# Fitting a minibinder to sirohydrochlorin cobaltochelatase

The binder covers a varied surface of sirohydrochlorin cobaltochelatase from Pigmentiphaga: histidine-bearing loops, a helix presenting tryptophan and arginines, and a largely nonpolar helix leading into the C-terminal tail. It is an 86-residue minibinder with three helices.

Target sequence: MSGRPDMRDETDITAGLDVPAANDMTDVSDAATAQGANPRAMILFAHGARDPRWAEPLHRLADSVRAREPGLPVAIAFLELMTPTLQDAVDMLAAQGARQVDLLPVFWSGAGHVVRDLPDMLRAAQSRHPGMRVRVLPVLSDLPGVLDAVAAAAIDLARTDIHDA

Starting binder sequence: GDEDAEEIVELVFEAMEQAIEELEDENDNKLPFLDYEAFDDPRDYLFEMLLFALDNPDEDPELLEFVKEFRRLFQEKMKERAKKSQ

Predicted structure:
């Protein structure tokens, strides 16, 4: 899927001529160097639950990431009880051409065994796709700004009449 | 700063645990939306519970009751914290 740069059609009219400033100007149009970059993607990984409503916050988080980074493929994955599984998500992103996959654990803390095992689990899922690189991002409580945002949201919730929503 | 936010989030988790305990006592020990036994760290469960409650107040009366009780308890803890800061 990677390979169609957004090039002006066949009219690359400035590339071959010695216009004195042209070389500097063509650097601005180097969307083609973005083709040399490894296509990136993100997995939002959560535990899963029997009640499907528990996936709703993940979908909203995915939408928020997409709104901020419109070209970034985002997949959701669950450890158990729900689909997609981690393997499903990795396979799907690989089929879309992803070469660098960051996994965000939607877990507050790193104290549990799931978070400790995630790098090995992700590498096992990646092993079907040898050209892909993978990495596990920090848990939510270790991300910059997340503690402040959660505290502010909690204070707002405590002050807001929930019934009006 | 970070120390204030961490303390406030700890109070959030304490209020949520207390709200769950009080409502389970009133509802013969089990709330139908709670599946916390699936998590190996209660803070991860409580955090997902918070995310769920913040963004999706629906027609589930027990979820709404949980949010009300959590809010009441969290407000009490915040008041106690403010007194200690004076």
């Amino acid at each position: 899927m990677s390979g169609r740069p957004d090039m002006r059609d066949e009219t690359d009219i400035t590339a071959g001529l010695d216009v004195p400033a042209a070389n500097d100007m063509t650097d601005v149009s180097d969307a083609a160097t973005a083709q040399g970059a490894n296509p990136r993607a993100m997995i939002l990984f959560a535990h899963g639950a029997r009640d499907p409503r528990w996936a709703e916050p993940l979908h909203r988080l995915a939408d928020s990431v997409r709104a901020r980074e419109p070209g970034l493929p985002v997949a959701i994955a669950f450890l158990e009880l729900m689909t997609p599984t981690l393997q499903d998500a990795v396979d799907m992103l690989a089929a879309q051409g992803a070469r660098q996959v960051d996994l965000l654990p939607v877990f507050w803390s790193g104290a549990g065994h799931v978070v400790r095992d995630l790098p090995d689990m992700l590498r096992a899922a990646q092993s079907r796709h040898p050209g892909m690189r993978v990495r596990v991002l920090p848990v939510l409580s270790d991300l910059p700004g997340v503690l402040d945002a959660v505290a502010a949201a909690a204070i707002d919730l405590a002050r807001t009449d929930i019934h009006d929503a | 700063g970070d120390e204030d936010a961490e303390e406030i989030v700890e109070l959030v988790f304490e209020a949520m645990e207390q709200a769950i305990e009080e409502l389970e006592d009133e509802n013969d020990n089990k709330l139908p939306f709670l599946d916390y036994e699936a998590f190996d760290d209660p803070r991860d469960y409580l955090f997902e519970m918070l995310l769920f409650a913040l963004d999706n107040p629906d027609e589930d009366p027990e979820l709404l009751e949980f949010v009300k009780e959590f809010r009441r308890l969290f407000q009490e803890k915040m008041k106690e914290r403010a007194k200690k800061s004076q």

All structures and outcomes here are computed predictions, untested by experiment. Each design makes its swaps on the incumbent, the best binder so far. Target residues are labelled as such, and all others belong to the binder.

## Around the target's tryptophans

Design 1 combines F13->L, E48->S, M49->L and Q75->N, and predicted affinity is lower. S48 and L49 still rest against target W54, but L13 only grazes target W108, where phenylalanine packed. N75 gives up glutamine's backbone hydrogen bond and most of its contact with target A158. Either loss could matter, and new contacts from D35 and E37 to target R50 apparently do not compensate. The starting binder remains the incumbent.

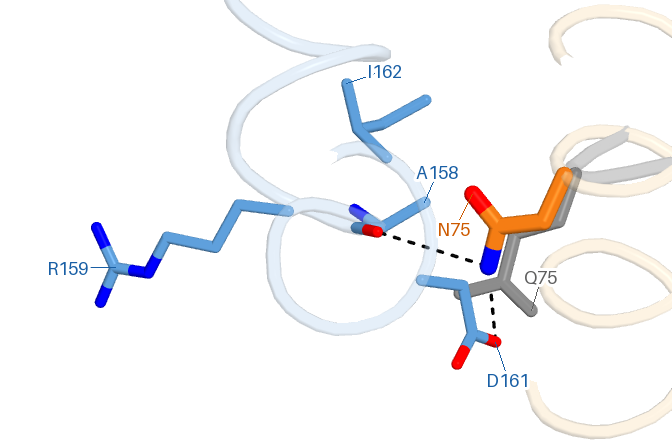
Q75->N near target A158, R159 and I162, with the old side chain gray, the new one orange and target residues blue. Here and below, any dashes link polar atoms that lie close in one sampled model; a bond that most other predictions lack is treated as absent in the text.

Design 2 makes I8->W, F13->Y, M49->V and Q75->W. The predicted effect is strongly negative, and the binder cannot be placed reliably. In the incumbent, I8 lies against target A151 and I155, and Q75 against target A158. Tryptophans may be too bulky along this helix, though the other swaps also alter the partners of target W108 and W54.

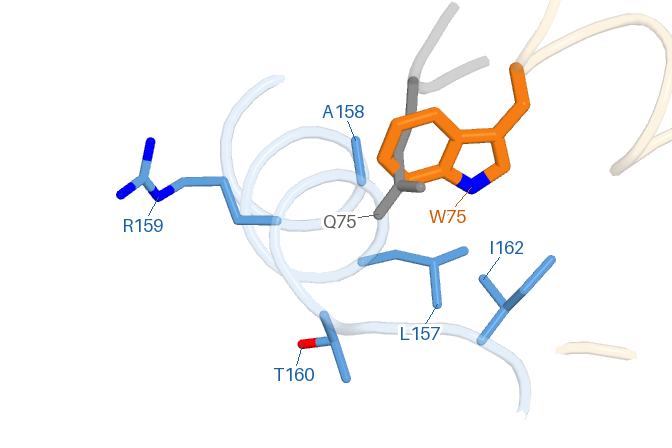
Q75->W beside target L157, A158 and R159.

With G1->H and D44->Y, design 3 has much lower predicted affinity and no dependable pose. G1 hardly reaches target D148, whereas D44 sits against target F107 and hydrogen bonds to the backbone of target W108 and S109. The tyrosine is the likelier cause, since a large ring cannot easily replace a compact carboxylate against a backbone.

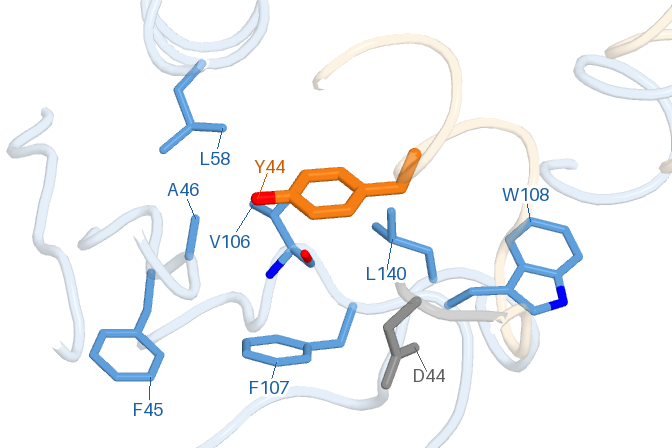
D44->Y laid onto the incumbent's pose, near target V106, F107 and W108.

Design 4 pairs F13->V with F52->M, and predicted affinity is far lower. The incumbent sets F13 against target W108, and F52 against target R53, W54 and P57. Removing both flat rings plausibly weakens that packing, but the new arrangement is too uncertain to read.

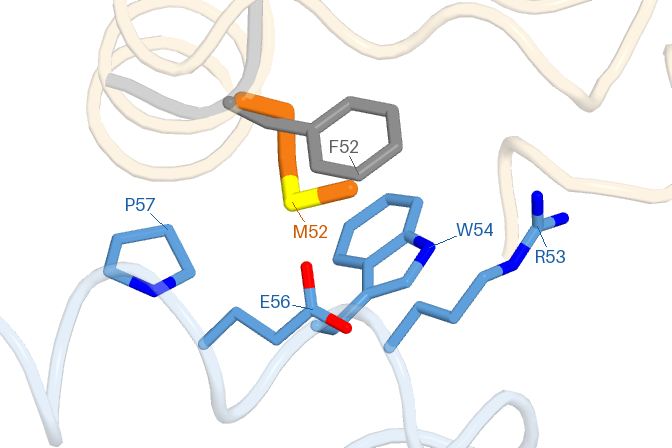
F52->M among target R53, W54, E56 and P57.

For design 5, F13->S and F70->L, the predicted effect is large and negative, with no trustworthy placement. Serine offers little nonpolar surface to target W108, and leucine removes the ring that met target L157. Every design that changes F13 has fared worse, which suggests that it matters, although it never changes alone.

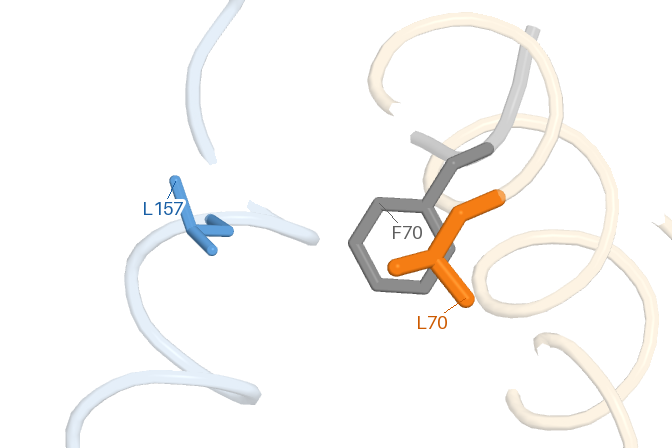
F70->L next to target L157.

## The binder's long loop and the helices beyond it

Design 6 carries D41->N and E48->D. Predicted affinity is essentially unchanged, so the incumbent stays. N41 keeps the hydrogen bond to target S109, suggesting that this contact needs no charge. The shorter D48 leaves target W54 and only brushes target V106, at no evident net cost.

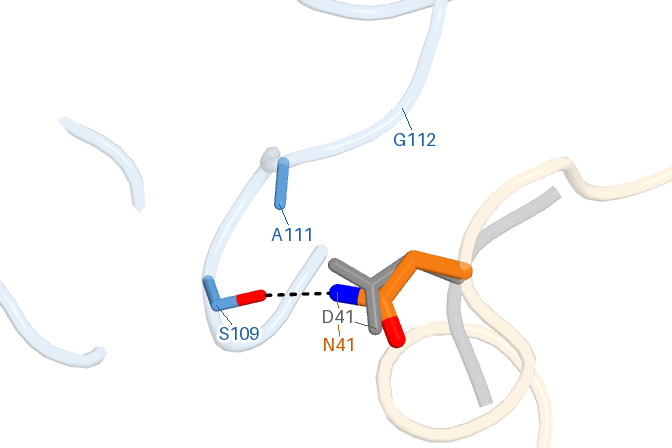
D41->N with target S109, A111 and G112.

Design 7 introduces D41->F and P57->D, and predicted affinity is much lower. No reliable pose emerges. Binder P57 has no steady target contact in the incumbent, while phenylalanine at 41 cannot supply the side-chain hydrogen bond to target S109. A need for a small polar residue there would fit the tolerated asparagine, though losing proline could also loosen its own loop.

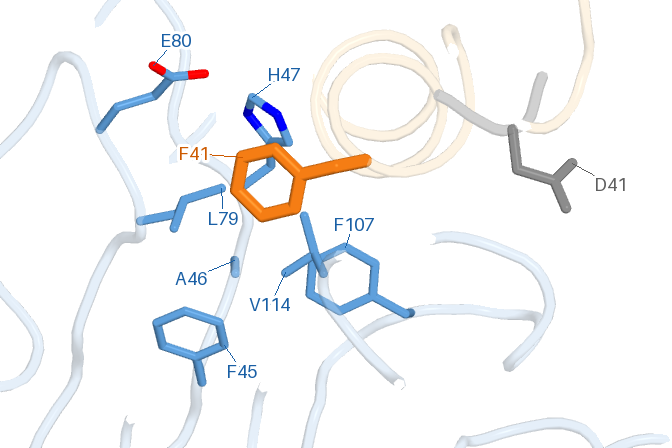
D41->F overlaid on the incumbent's pose, near target H47, F107 and V114.

Design 8 joins L34->A to Q75->N. Predicted affinity is higher, and this becomes the incumbent. The local contacts do not explain the gain: neither residue at 34 steadily touches the target, and N75 again lets go of its hydrogen bond to target A158.

Elsewhere, D35 and D40 gain hydrogen bonds to the backbone of target R50 and V114, respectively, and V12 meets target A154 as F74 leaves it. A small resettling of the binder may be responsible. Q75->N also appears in design 1, which shows how little a combined outcome says about any one swap.

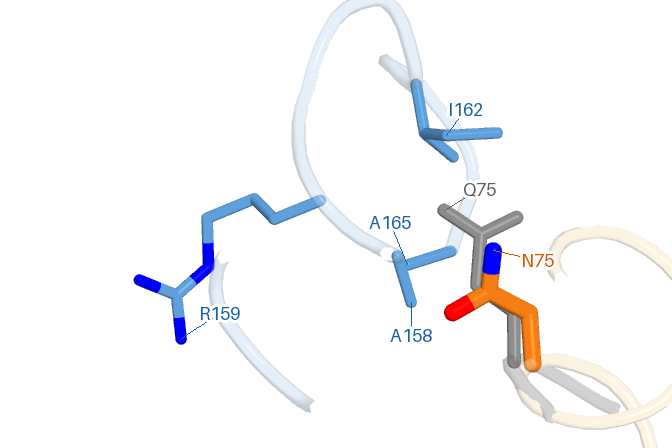
Q75->N near target A158, R159, I162 and A165.

In design 9, F39->Y, R43->A, F47->Y and R71->Q have a positive predicted effect, and all are carried forward. Y39 retains the packing against target H47, and Y47 that against target W108 and L140. Position 43 stays at the fringe of target W108. Q71 keeps arginine's contact with target A158 and its hydrogen bond to the backbone of target L157, while adding one to that of target T160.

An amide can both donate and accept hydrogen bonds, which may suit the exposed backbone where this target helix ends. The credit cannot be divided among the swaps, and the gain comes despite E48 losing a hydrogen bond to the backbone of target H47.

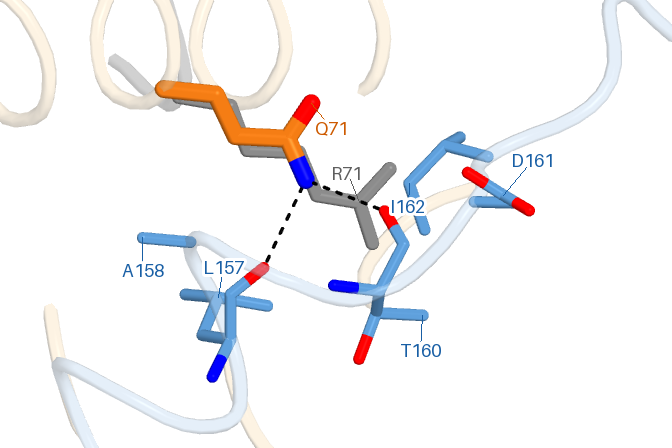
R71->Q beside target L157, A158 and T160.

Design 10 makes A5->E, D40->F, E59->S and D60->Q. Predicted affinity is far lower, and the pose is unresolved. Each swap has a plausible cost. Glutamate at 5 brings negative charge to a site beside target D148. Phenylalanine at 40 lacks the carboxylate suited to the backbone of target H113 and V114. The swaps at 59 and 60 remove the acids that formed salt bridges with target R53.

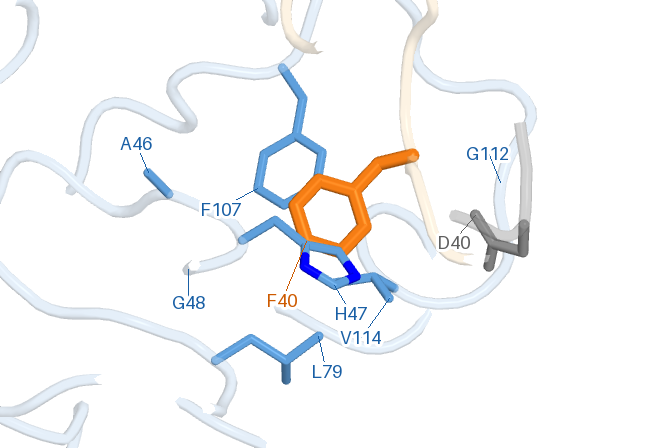
D40->F laid onto the incumbent's pose, among target H47, G112 and V114.

## The target's last helix and tail

Design 11 tries F70->W with Q71->K, and the predicted effect is strongly negative. W70 still contacts target L157. K71 lies along target A158 and I162 but loses glutamine's hydrogen bonds to the backbone of target L157 and T160. That loss is the clearest candidate, and a new contact between M78 and target I155 does not rescue the design.

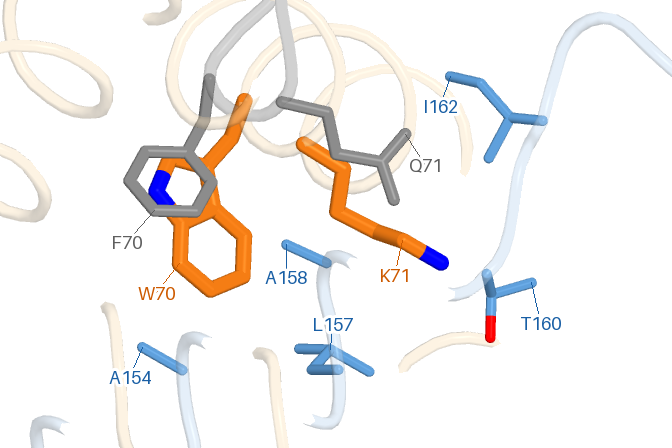
Q71->K and F70->W with target L157, A158, T160 and I162.

Design 12, with Y47->F and F70->W, leaves predicted affinity about level, and neither swap is kept. F47 meets target W108 and L140 just as tyrosine does, while W70 spreads from target L157 onto target A154 and A158. Unless the swaps offset each other, both sites accept either ring, which points to lysine as the trouble in design 11.

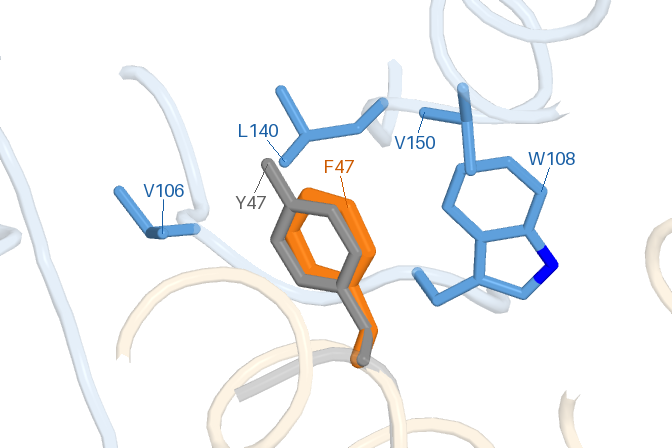
Y47->F among target V106, W108, L140 and V150.

V12->T and L64->R give design 13 higher predicted affinity, making it the incumbent. T12 preserves the contact with target A154. R64 keeps leucine's contact with target I162 and also reaches target H163. In addition, D58 gains a hydrogen bond to the backbone of target H163, D40 gains one to target H113, and F70 meets target A158. The longer arginine may help secure the tail, although its effect is not separated from threonine's.

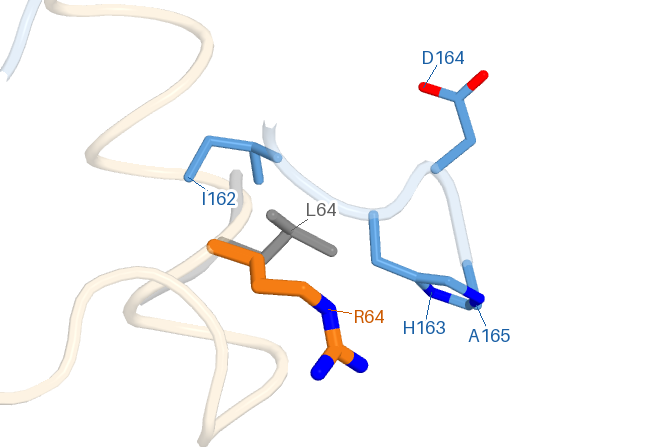
L64->R alongside target I162, H163, D164 and A165.

Design 14 combines R64->L with Q71->M. Predicted affinity is much lower, and the model finds no convincing placement. Position 64 reverts to the residue that did not pack against target H163, and methionine lacks glutamine's amide. Together with the lysine result, this suggests that length alone is insufficient at 71.

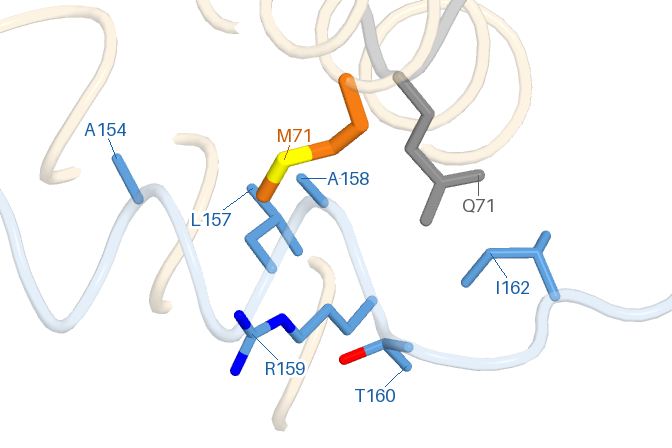
Q71->M overlaid on the incumbent's pose, near target L157, A158 and T160.

## Target H47 and the surrounding interface

For design 15, I8->F and Y39->F, the predicted effect is large and negative. F39 still rests against target H47. F8 keeps target I155 but loses target A151, and F74 loses its own contact with target I155. The ring at 8 may disturb packing along this helix, consistent with the tryptophan in design 2, though the missing hydroxyl at 39 could contribute.

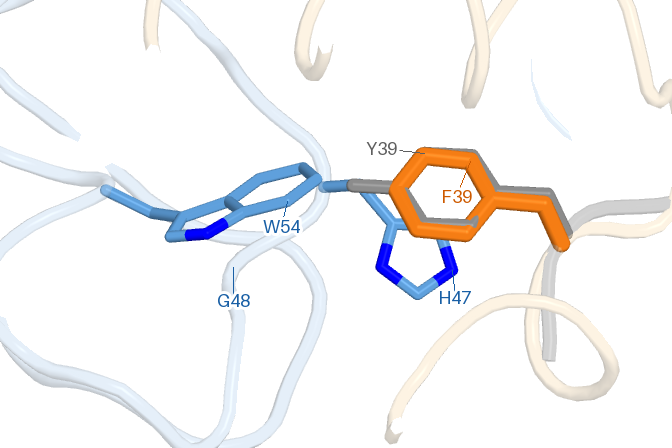
Y39->F near target H47, G48 and W54.

Design 16 brings Y39->W and M49->E, and predicted affinity is far lower. W39 maintains contact with target H47, but E49 no longer holds target W54 as methionine did. V9 also parts from target L147, and D58 loses its hydrogen bond to target H163. A charge probably suits the tryptophan contact poorly, while the larger ring at 39 may shift the binder.

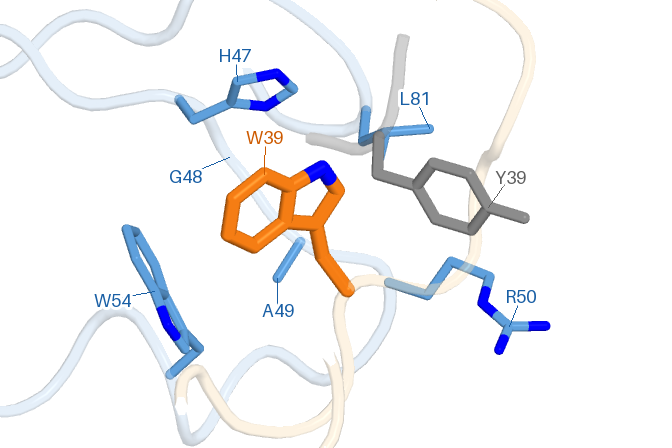
Y39->W near target H47, R50 and W54, with the incumbent laid onto the new pose.

Design 17 makes Y39->S and Q71->D, with a strongly negative predicted effect. Its pose is too uncertain for contacts to be assigned. Serine removes the ring facing target H47. Aspartate is shorter than glutamine and cannot normally donate a side-chain hydrogen bond, so it may fail to bridge the backbone of target L157 and T160.

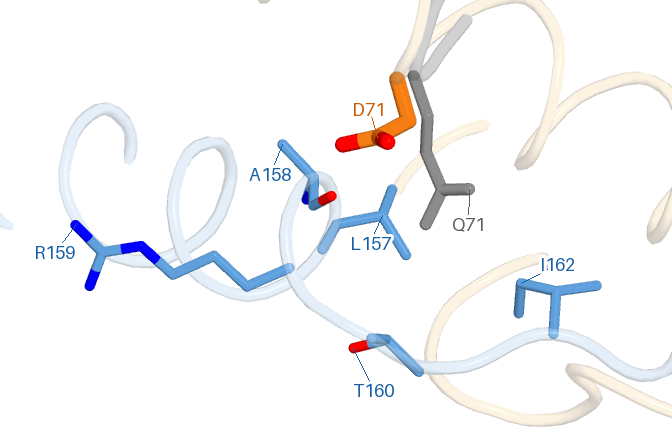
Q71->D laid onto the incumbent's pose, beside target L157, A158 and T160.

## The whole interface

Design 13 is the best overall, with a confidently modelled interface and far higher predicted affinity than the start. It carries V12->T, L34->A, F39->Y, R43->A, F47->Y, L64->R, R71->Q and Q75->N.

Final binder sequence: GDEDAEEIVELTFEAMEQAIEELEDENDNKLPFADYEAYDDPADYLYEMLLFALDNPDEDPELREFVKEFQRLFNEKMKERAKKSQ

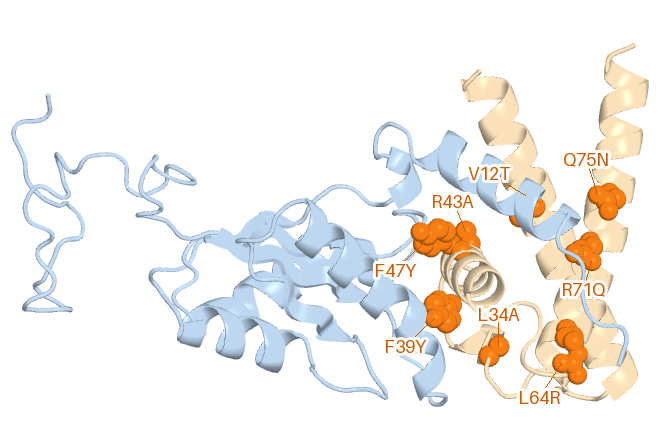
The final complex, with the target pale blue, the binder pale orange and side chains that differ from the start as orange spheres.

The predictions favor nonpolar cover for the target's tryptophans: F13 and either phenylalanine or tyrosine at 47 against target W108, and M49 and F52 against target W54. Along the target's last helix they favor compact A5 and aliphatic I8, with an aromatic ring at 70. Tyrosine at 39 is the best-supported partner for target H47.

The favored polar contacts often involve target backbone. D40 and D44 engage the loop containing target W108 and H113, while Q71 bridges target L157 and T160. Aspartate or asparagine serves at 41, acids at 55 and 60 pair with target R60 and R53, and R64 reaches along the tail.

Because the swaps come in groups, each preference is an inference. With that caution, the predictions argue against bulky rings at 8, 40, 41 and 44, acids at 5 and 49, removing the rings at 13, 39 and 52, and replacing Q71 with lysine, methionine or aspartate.